Side-chain edits in a nanobody against a DUF6894 protein

The target is a DUF6894 domain-containing protein from Microvirga, or possibly one domain of it. Its site combines strands, helices and a loop, with hydrophobic side chains flanked by acidic ones.

Target sequence: MPLYFLHIRNGDKLEIDPDGMELPDQDAALIEALKVARELLDEVADLGRDAVIEIADGTGETVLTVPFSDAVRPH

Starting nanobody (VHH): QLQLVESGGGLVQAGGSMRLSCAASRDDGLIAAGWHRQAPGKQRELVAKIVVGTPSYADSVKGRFTISRDNTKNTVYLQMNSLKVEDTAVYYCAAFSIRDLKKYWGQGTQVTVSS

Nothing here is measured; structures and binding outcomes alike are computational predictions. Numbering runs sequentially along each chain rather than by an antibody scheme.

At the start, the binder's Ile31 in CDR1 rests on target Ile8. In CDR2, Val51 meets target Leu47, while Val52 and Gly53 lie against the target's strands. CDR3 sets Phe96, Ile98 and Leu101 against a helix. Binder Arg69, Arg99 and Lys103 form salt bridges. Each variant edits the binder, starting from the best design so far.

Does Gly53Leu help or harm binding? It is predicted to harm it. The binder's Gly53 makes a backbone hydrogen bond to target Lys13, and with leucine there the complex cannot be modelled reliably. This part of CDR2 may need glycine's small size or backbone freedom, and we keep it.

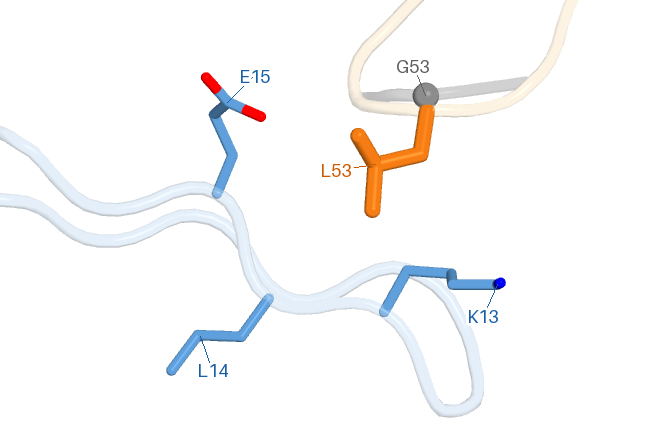
Gly53Leu is shown with the old residue in gray, the new in orange, and target Lys13, Leu14 and Glu15 in blue. Throughout, dashed lines are the polar contacts of just the one model drawn; the discussion ignores those that don't recur across predictions.

How does Lys49Tyr + Phe96Arg look for binding? Poor; predicted binding deteriorates. In CDR2, Lys49 hydrogen bonds to the backbone of target Glu43, while Phe96 in CDR3 covers target Glu39 and Leu40. The variant has no dependable placement. Losing the lysine's amine or putting charge on a hydrophobic surface could each be responsible.

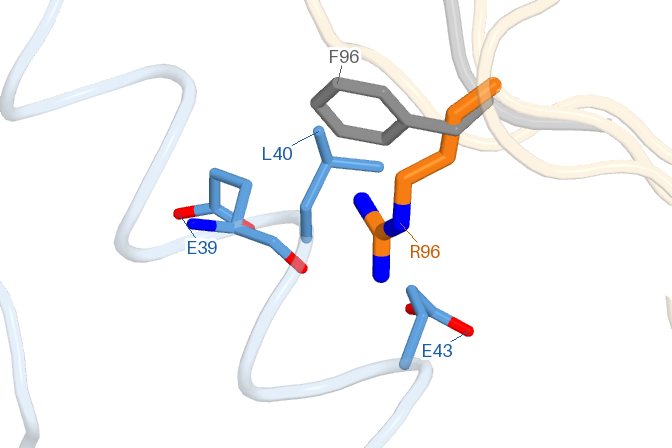
Phe96Arg appears beside target Glu39, Leu40 and Glu43, with the variant laid onto the earlier design's pose.

Can you tell me whether Ile31Trp + Gly53Gln improves affinity? No, predicted affinity drops, and the starting design stands. Both edits add bulk, one against target Ile8 and the other beside target Lys13. Crowding is plausible, but the binder's position becomes too uncertain to check.

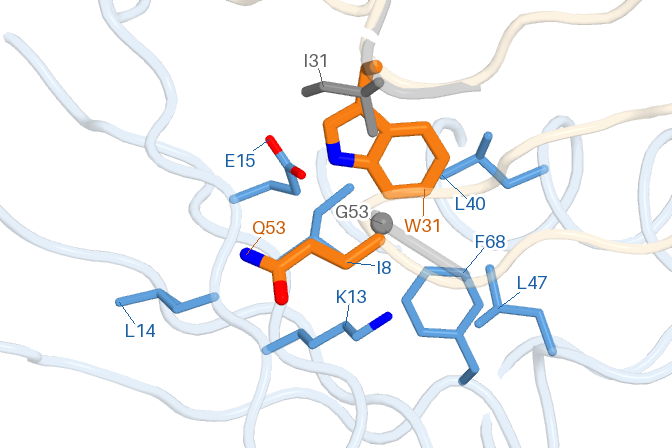
Ile31Trp + Gly53Gln is overlaid on the earlier design's pose, near target Ile8, Lys13, Glu15 and Leu40.

True or false: Leu30Lys + Ile31Val changes binding very little? False; predicted binding improves greatly, and we carry both edits forward. In CDR1, Leu30 has no lasting contact, whereas Lys30 grazes target Glu15. Val31 retains target Ile8 and adds Leu40. Binder Val52 also gains target Arg9, and binder Gly53 a backbone hydrogen bond to target Glu15. A smaller side chain and a positive charge near an acid may seat the loops better, but we cannot divide the credit.

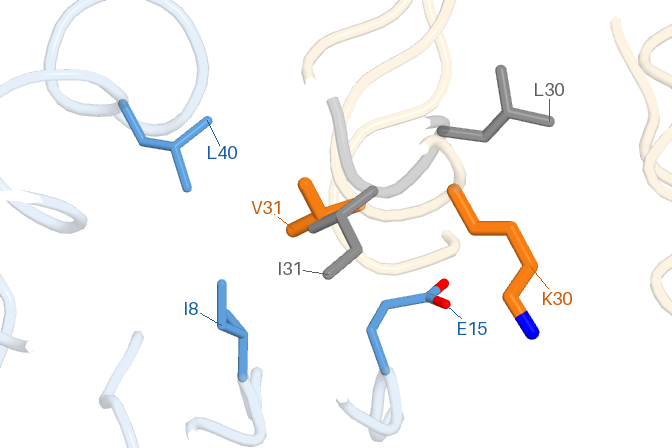
Leu30Lys + Ile31Val is shown with target Ile8, Glu15 and Leu40.

Does Asp28Asn + Val52Arg leave binding better or worse than in the best design so far? Far worse, by prediction. Asp28 in CDR1 contacts target Pro18, and Val52 nestles among target Ile8, Arg9, Asn10, Glu15 and Leu47. No trustworthy arrangement emerges for the variant. Arginine may be too long for that niche, though the other edit could contribute.

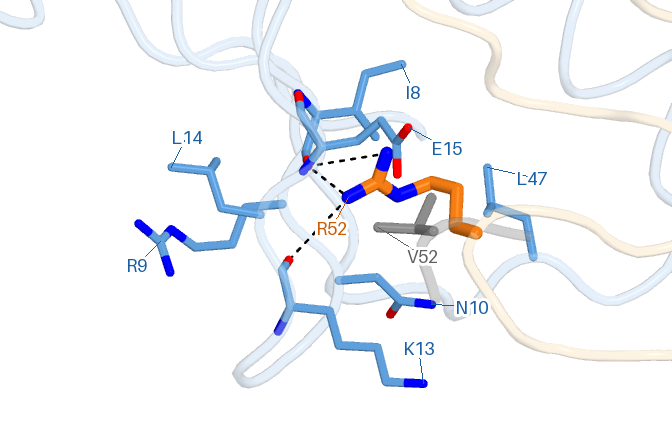
Val52Arg is shown among target Ile8, Arg9, Asn10, Glu15 and Leu47.

Plainly, does Ala32Leu help or harm? It harms computed binding, so we set it aside. This CDR1 alanine touches target Glu43, and leucine extends to target Leu40 and Val44 as well. The added hydrophobic contact looks attractive, so the contacts do not explain the result.

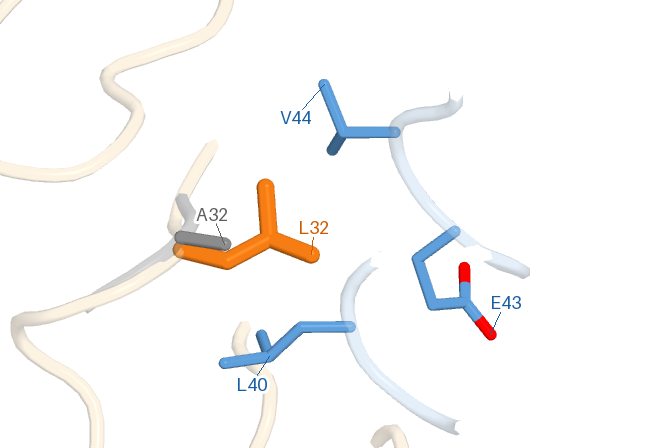
Ala32Leu faces target Leu40, Glu43 and Val44.

What do you make of Ala32Val + Val51Leu? Very poor; modelled binding deteriorates sharply. Val32 keeps target Glu43 and adds Leu40, while Leu51 keeps target Val44 and Leu47 but leaves Glu43. Binder Val52 loses target Arg9, and binder Gly53 its bond to target Glu15. CDR2 may shift, but neither edit can be blamed alone.

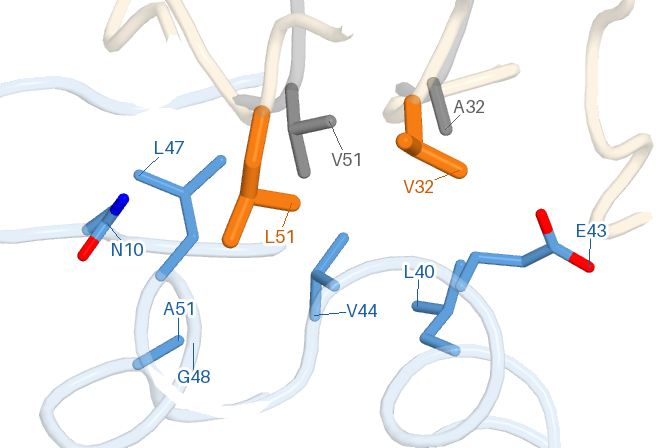
Ala32Val + Val51Leu is shown with target Leu40, Glu43, Val44 and Leu47.

Would you say Asp28Glu + Ala32Leu improves affinity? Yes, predicted affinity improves, and both edits stay. Leu32 meets target Leu40 as well as Glu43, while Glu28 gives up target Pro18 and finds no regular partner. Since Ala32Leu alone fares worse, Asp28Glu makes the difference when leucine is present. The contacts do not reveal why.

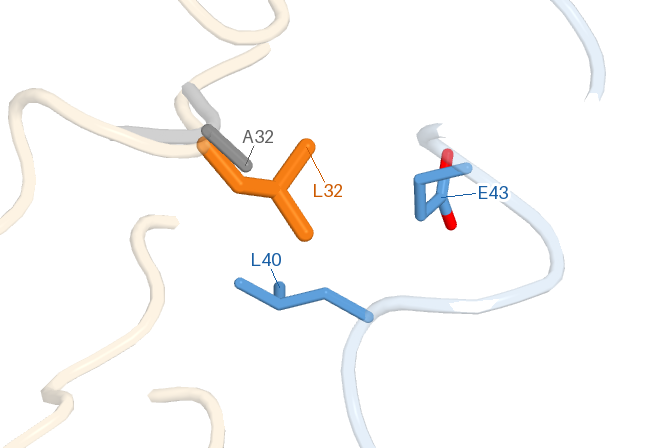
Ala32Leu is shown beside target Leu40 and Glu43.

Is it true that Lys30Asn + Leu32Arg hardly changes binding? No; predicted binding deteriorates greatly. Binder position 30 still brushes target Glu15 but leaves Ile16. Arg32 keeps the leucine's contacts and adds a salt bridge to target Glu43. Elsewhere, binder Gly53, Thr54 and Ile98 lose their respective links to target Glu15, Leu47 and Asp17. A new salt bridge, it seems, need not repay disruption elsewhere.

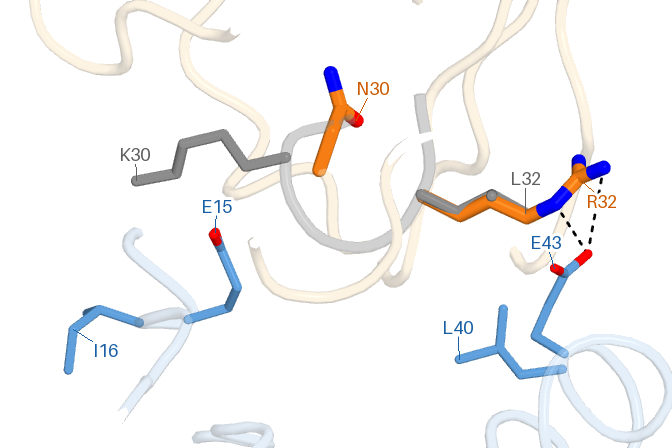
Lys30Asn + Leu32Arg appears with target Glu15, Ile16, Leu40 and Glu43.

Is binding better or worse with Val51Leu + Thr54Gln? Much worse, as computed. Leu51 retains target Glu43 and Leu47 but loses Val44, and position 54 in CDR2 trades target Leu47 for Asp46. CDR2 also loses its contact with target Arg9 and its backbone bond to Glu15, although binder Arg99 gains a hydrogen bond to the backbone of target Gly20. Poorer coverage of the hydrophobic helix surface may be the cost.

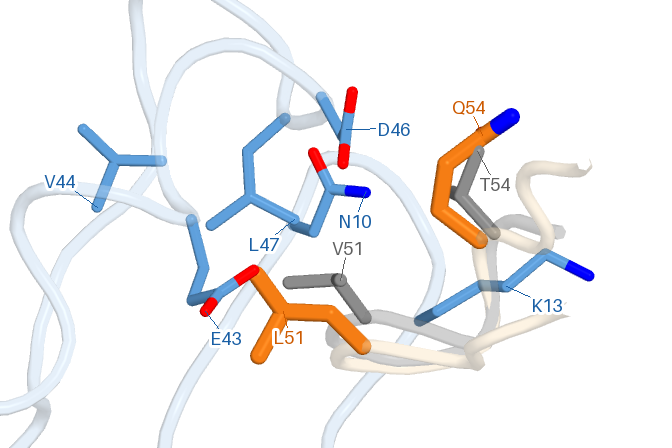
Val51Leu + Thr54Gln is shown near target Glu43, Val44, Asp46 and Leu47.

Does Lys49Ala + Val52Asn help or harm? It does great harm to predicted binding, and leaves the binder's placement uncertain. Lys49 now forms salt bridges with target Glu43 and Asp46, which alanine cannot do. Asparagine makes position 52 polar where valine lies against target Ile8. Either change could matter.

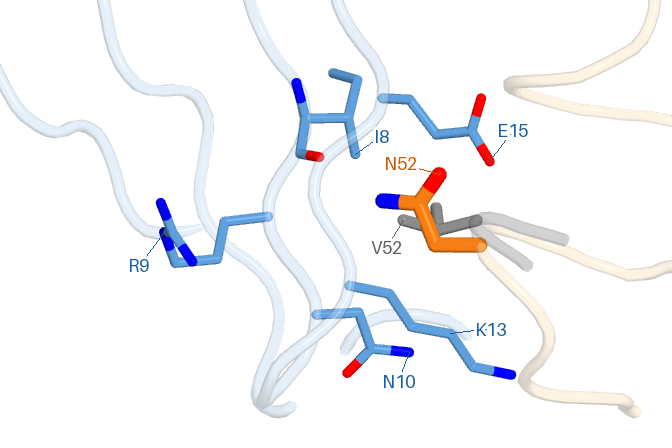
Val52Asn is shown with target Ile8, Arg9, Asn10, Lys13 and Glu15.

How does Thr54Asn + Lys103Gln look? Poor; expected binding weakens. Thr54 rests on target Leu47, whereas Asn54 only skims target Asn10 and Lys13. In CDR3, Gln103 meets target Glu43 more fully than lysine does, but carries no charge. The lost packing or the lost attraction might account for this.

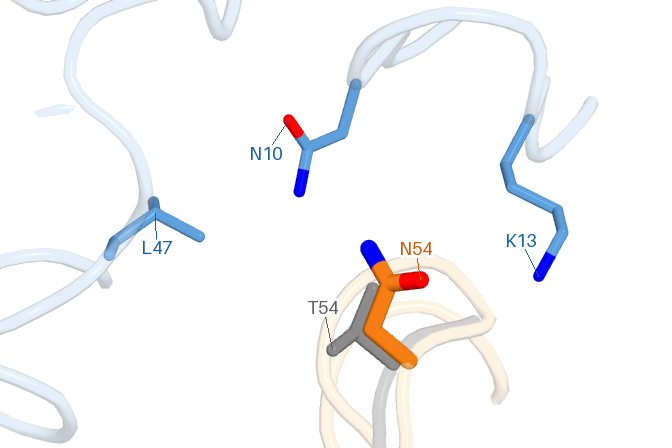
Thr54Asn appears near target Asn10, Lys13 and Leu47.

Could you tell me whether Val52Trp improves affinity? No, predicted affinity drops steeply, and this single edit isolates the position. Valine fits against target Ile8, Arg9, Asn10 and Glu15, while tryptophan yields no reliable complex. Its large ring system probably cannot fit against the strands.

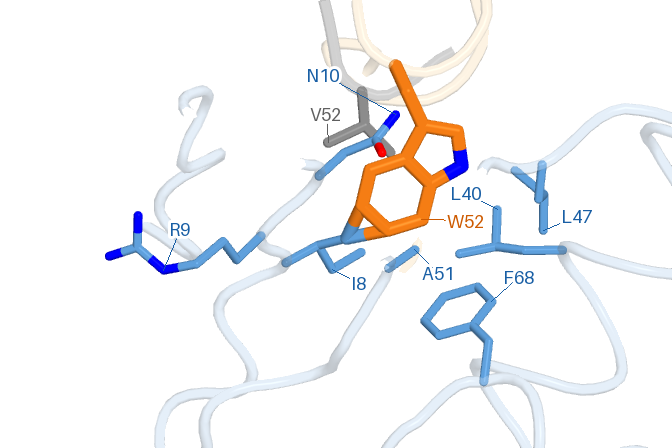
Val52Trp is shown among target Ile8, Asn10, Leu40, Leu47 and Phe68.

True or false: Asp27Pro + Lys103Pro leaves binding about the same? False; modelled binding deteriorates. Position 27 in CDR1 touches target Pro18 either way, but Pro103 loses the lysine's light contact with target Glu43. Binder Val52 leaves target Arg9, and binder Glu28 comes close to target Asp19. Repulsion between those acids, or proline's backbone constraints, may contribute.

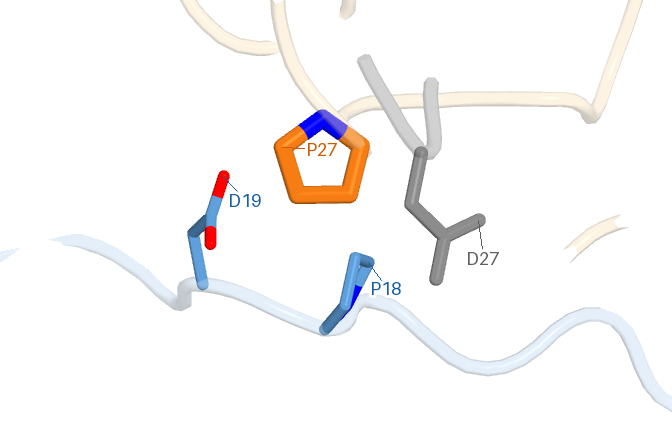
Asp27Pro is shown beside target Pro18 and Asp19.

Does Lys30Ser + Arg99Asn bind better or worse than the best design so far? Far worse, the prediction says. In CDR3, Arg99's salt bridge to target Asp17 gives way to a hydrogen bond to Asp19, and binder Ile98 also loses Asp17. Ser30 keeps a faint contact with target Glu15 but not Ile16. Both edits remove positive charge beside an acidic stretch, a likely reason for the decline.

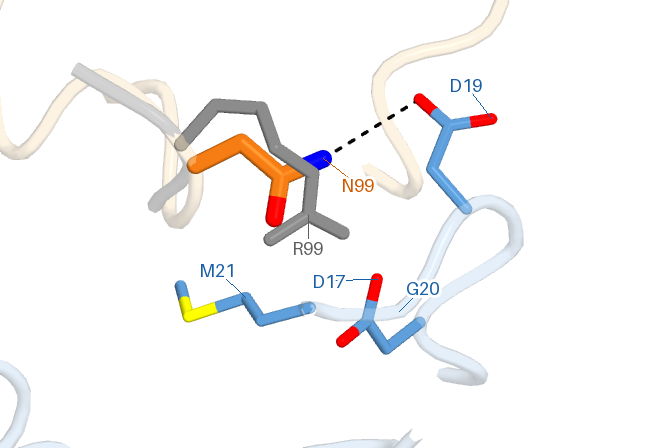
Arg99Asn faces target Asp17, Asp19, Gly20 and Met21.

Does Val51Phe help or harm? It helps predicted binding, and we keep it. Valine contacts target Glu43, Val44 and Leu47. Phenylalanine leaves Glu43, holds the other two, and reaches target Asn10, Leu40, Gly48, Ala51 and Phe68. The ring appears to fill a mostly hydrophobic pocket that leucine does not. Binder Leu32, Lys49 and Val52 also gain target Val44, Leu47 and Lys13, respectively. Lys49's salt bridge to target Glu43 disappears, as do CDR2's contact with target Arg9 and its backbone bond to Glu15, so these seem dispensable here.

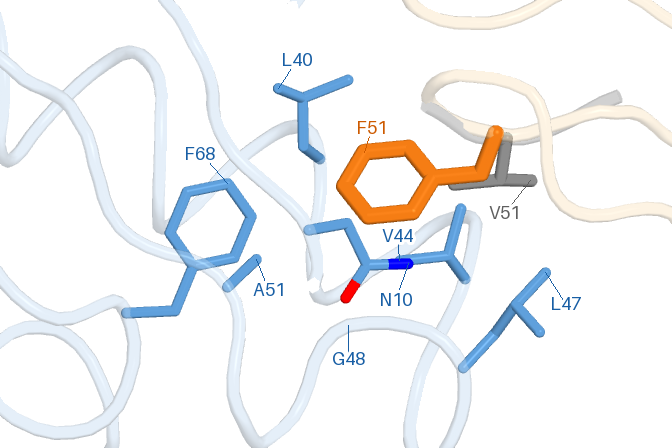
Val51Phe is shown among target Asn10, Leu40, Val44, Leu47, Gly48, Ala51 and Phe68.

How does Ile98Asn look for binding? Poor; computed binding deteriorates, so isoleucine stays. In CDR3 it lies against target Asp17 and Val36, whereas asparagine only grazes target Ile8, Val36 and Leu40. Binder Leu101 gains target Glu39, but a polar amide probably suits these hydrophobic neighbours badly.

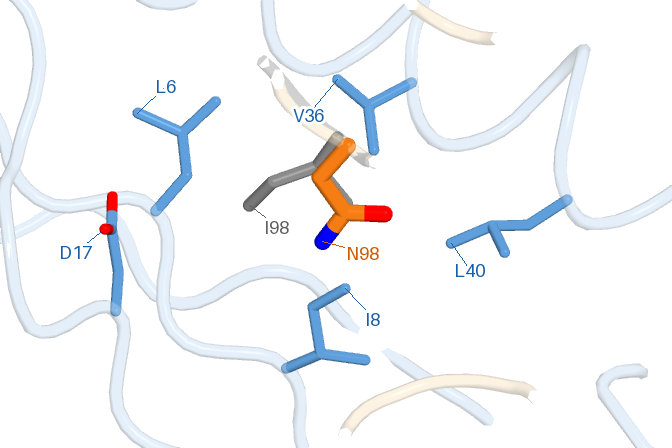
Ile98Asn appears with target Leu6, Ile8, Asp17, Val36 and Leu40.

The best design overall carries Asp28Glu + Leu30Lys + Ile31Val + Ala32Leu + Val51Phe. It is predicted to bind far better than the start, and its interface is modelled with confidence.

Final sequence: QLQLVESGGGLVQAGGSMRLSCAASRDEGKVLAGWHRQAPGKQRELVAKIFVGTPSYADSVKGRFTISRDNTKNTVYLQMNSLKVEDTAVYYCAAFSIRDLKKYWGQGTQVTVSS

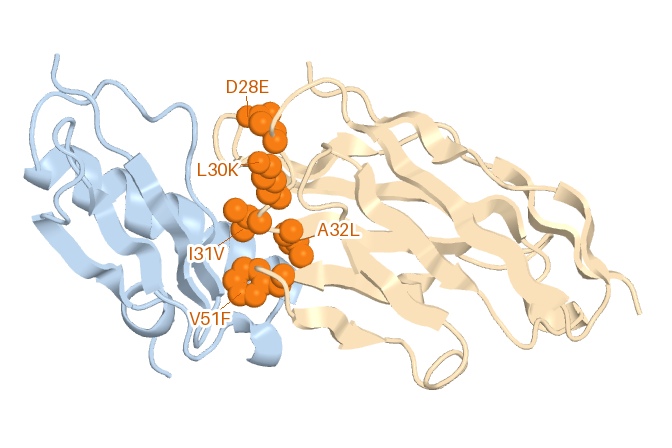
The whole final complex shows the target in pale blue, the binder in pale orange, and side chains that differ from the start as orange spheres.

So what does this target want from a binder? The predictions favor a hydrophobic centre with carefully sized side chains: an aromatic Phe51 reaching toward target Leu40 and Phe68, compact valines at 31 and 52 against target Ile8, and Gly53 bonding through its backbone to target Lys13. They favor keeping Ile98 against target Val36, with binder Thr54, Phe96 and Leu101 also covering the helical surface. Leucine at binder position 32 is favored only alongside Glu28.

Around that centre, the predictions favor positive charge facing the target's acids, at binder Lys30, Lys49, Arg99 and Lys103, although this evidence comes entirely from paired edits. They argue against great bulk at binder position 52, larger residues at 53 and a polar amide at 98, and less directly against leucine at 51 or arginine at 32 or 96. An added contact is worth having only if the interface as a whole accommodates it.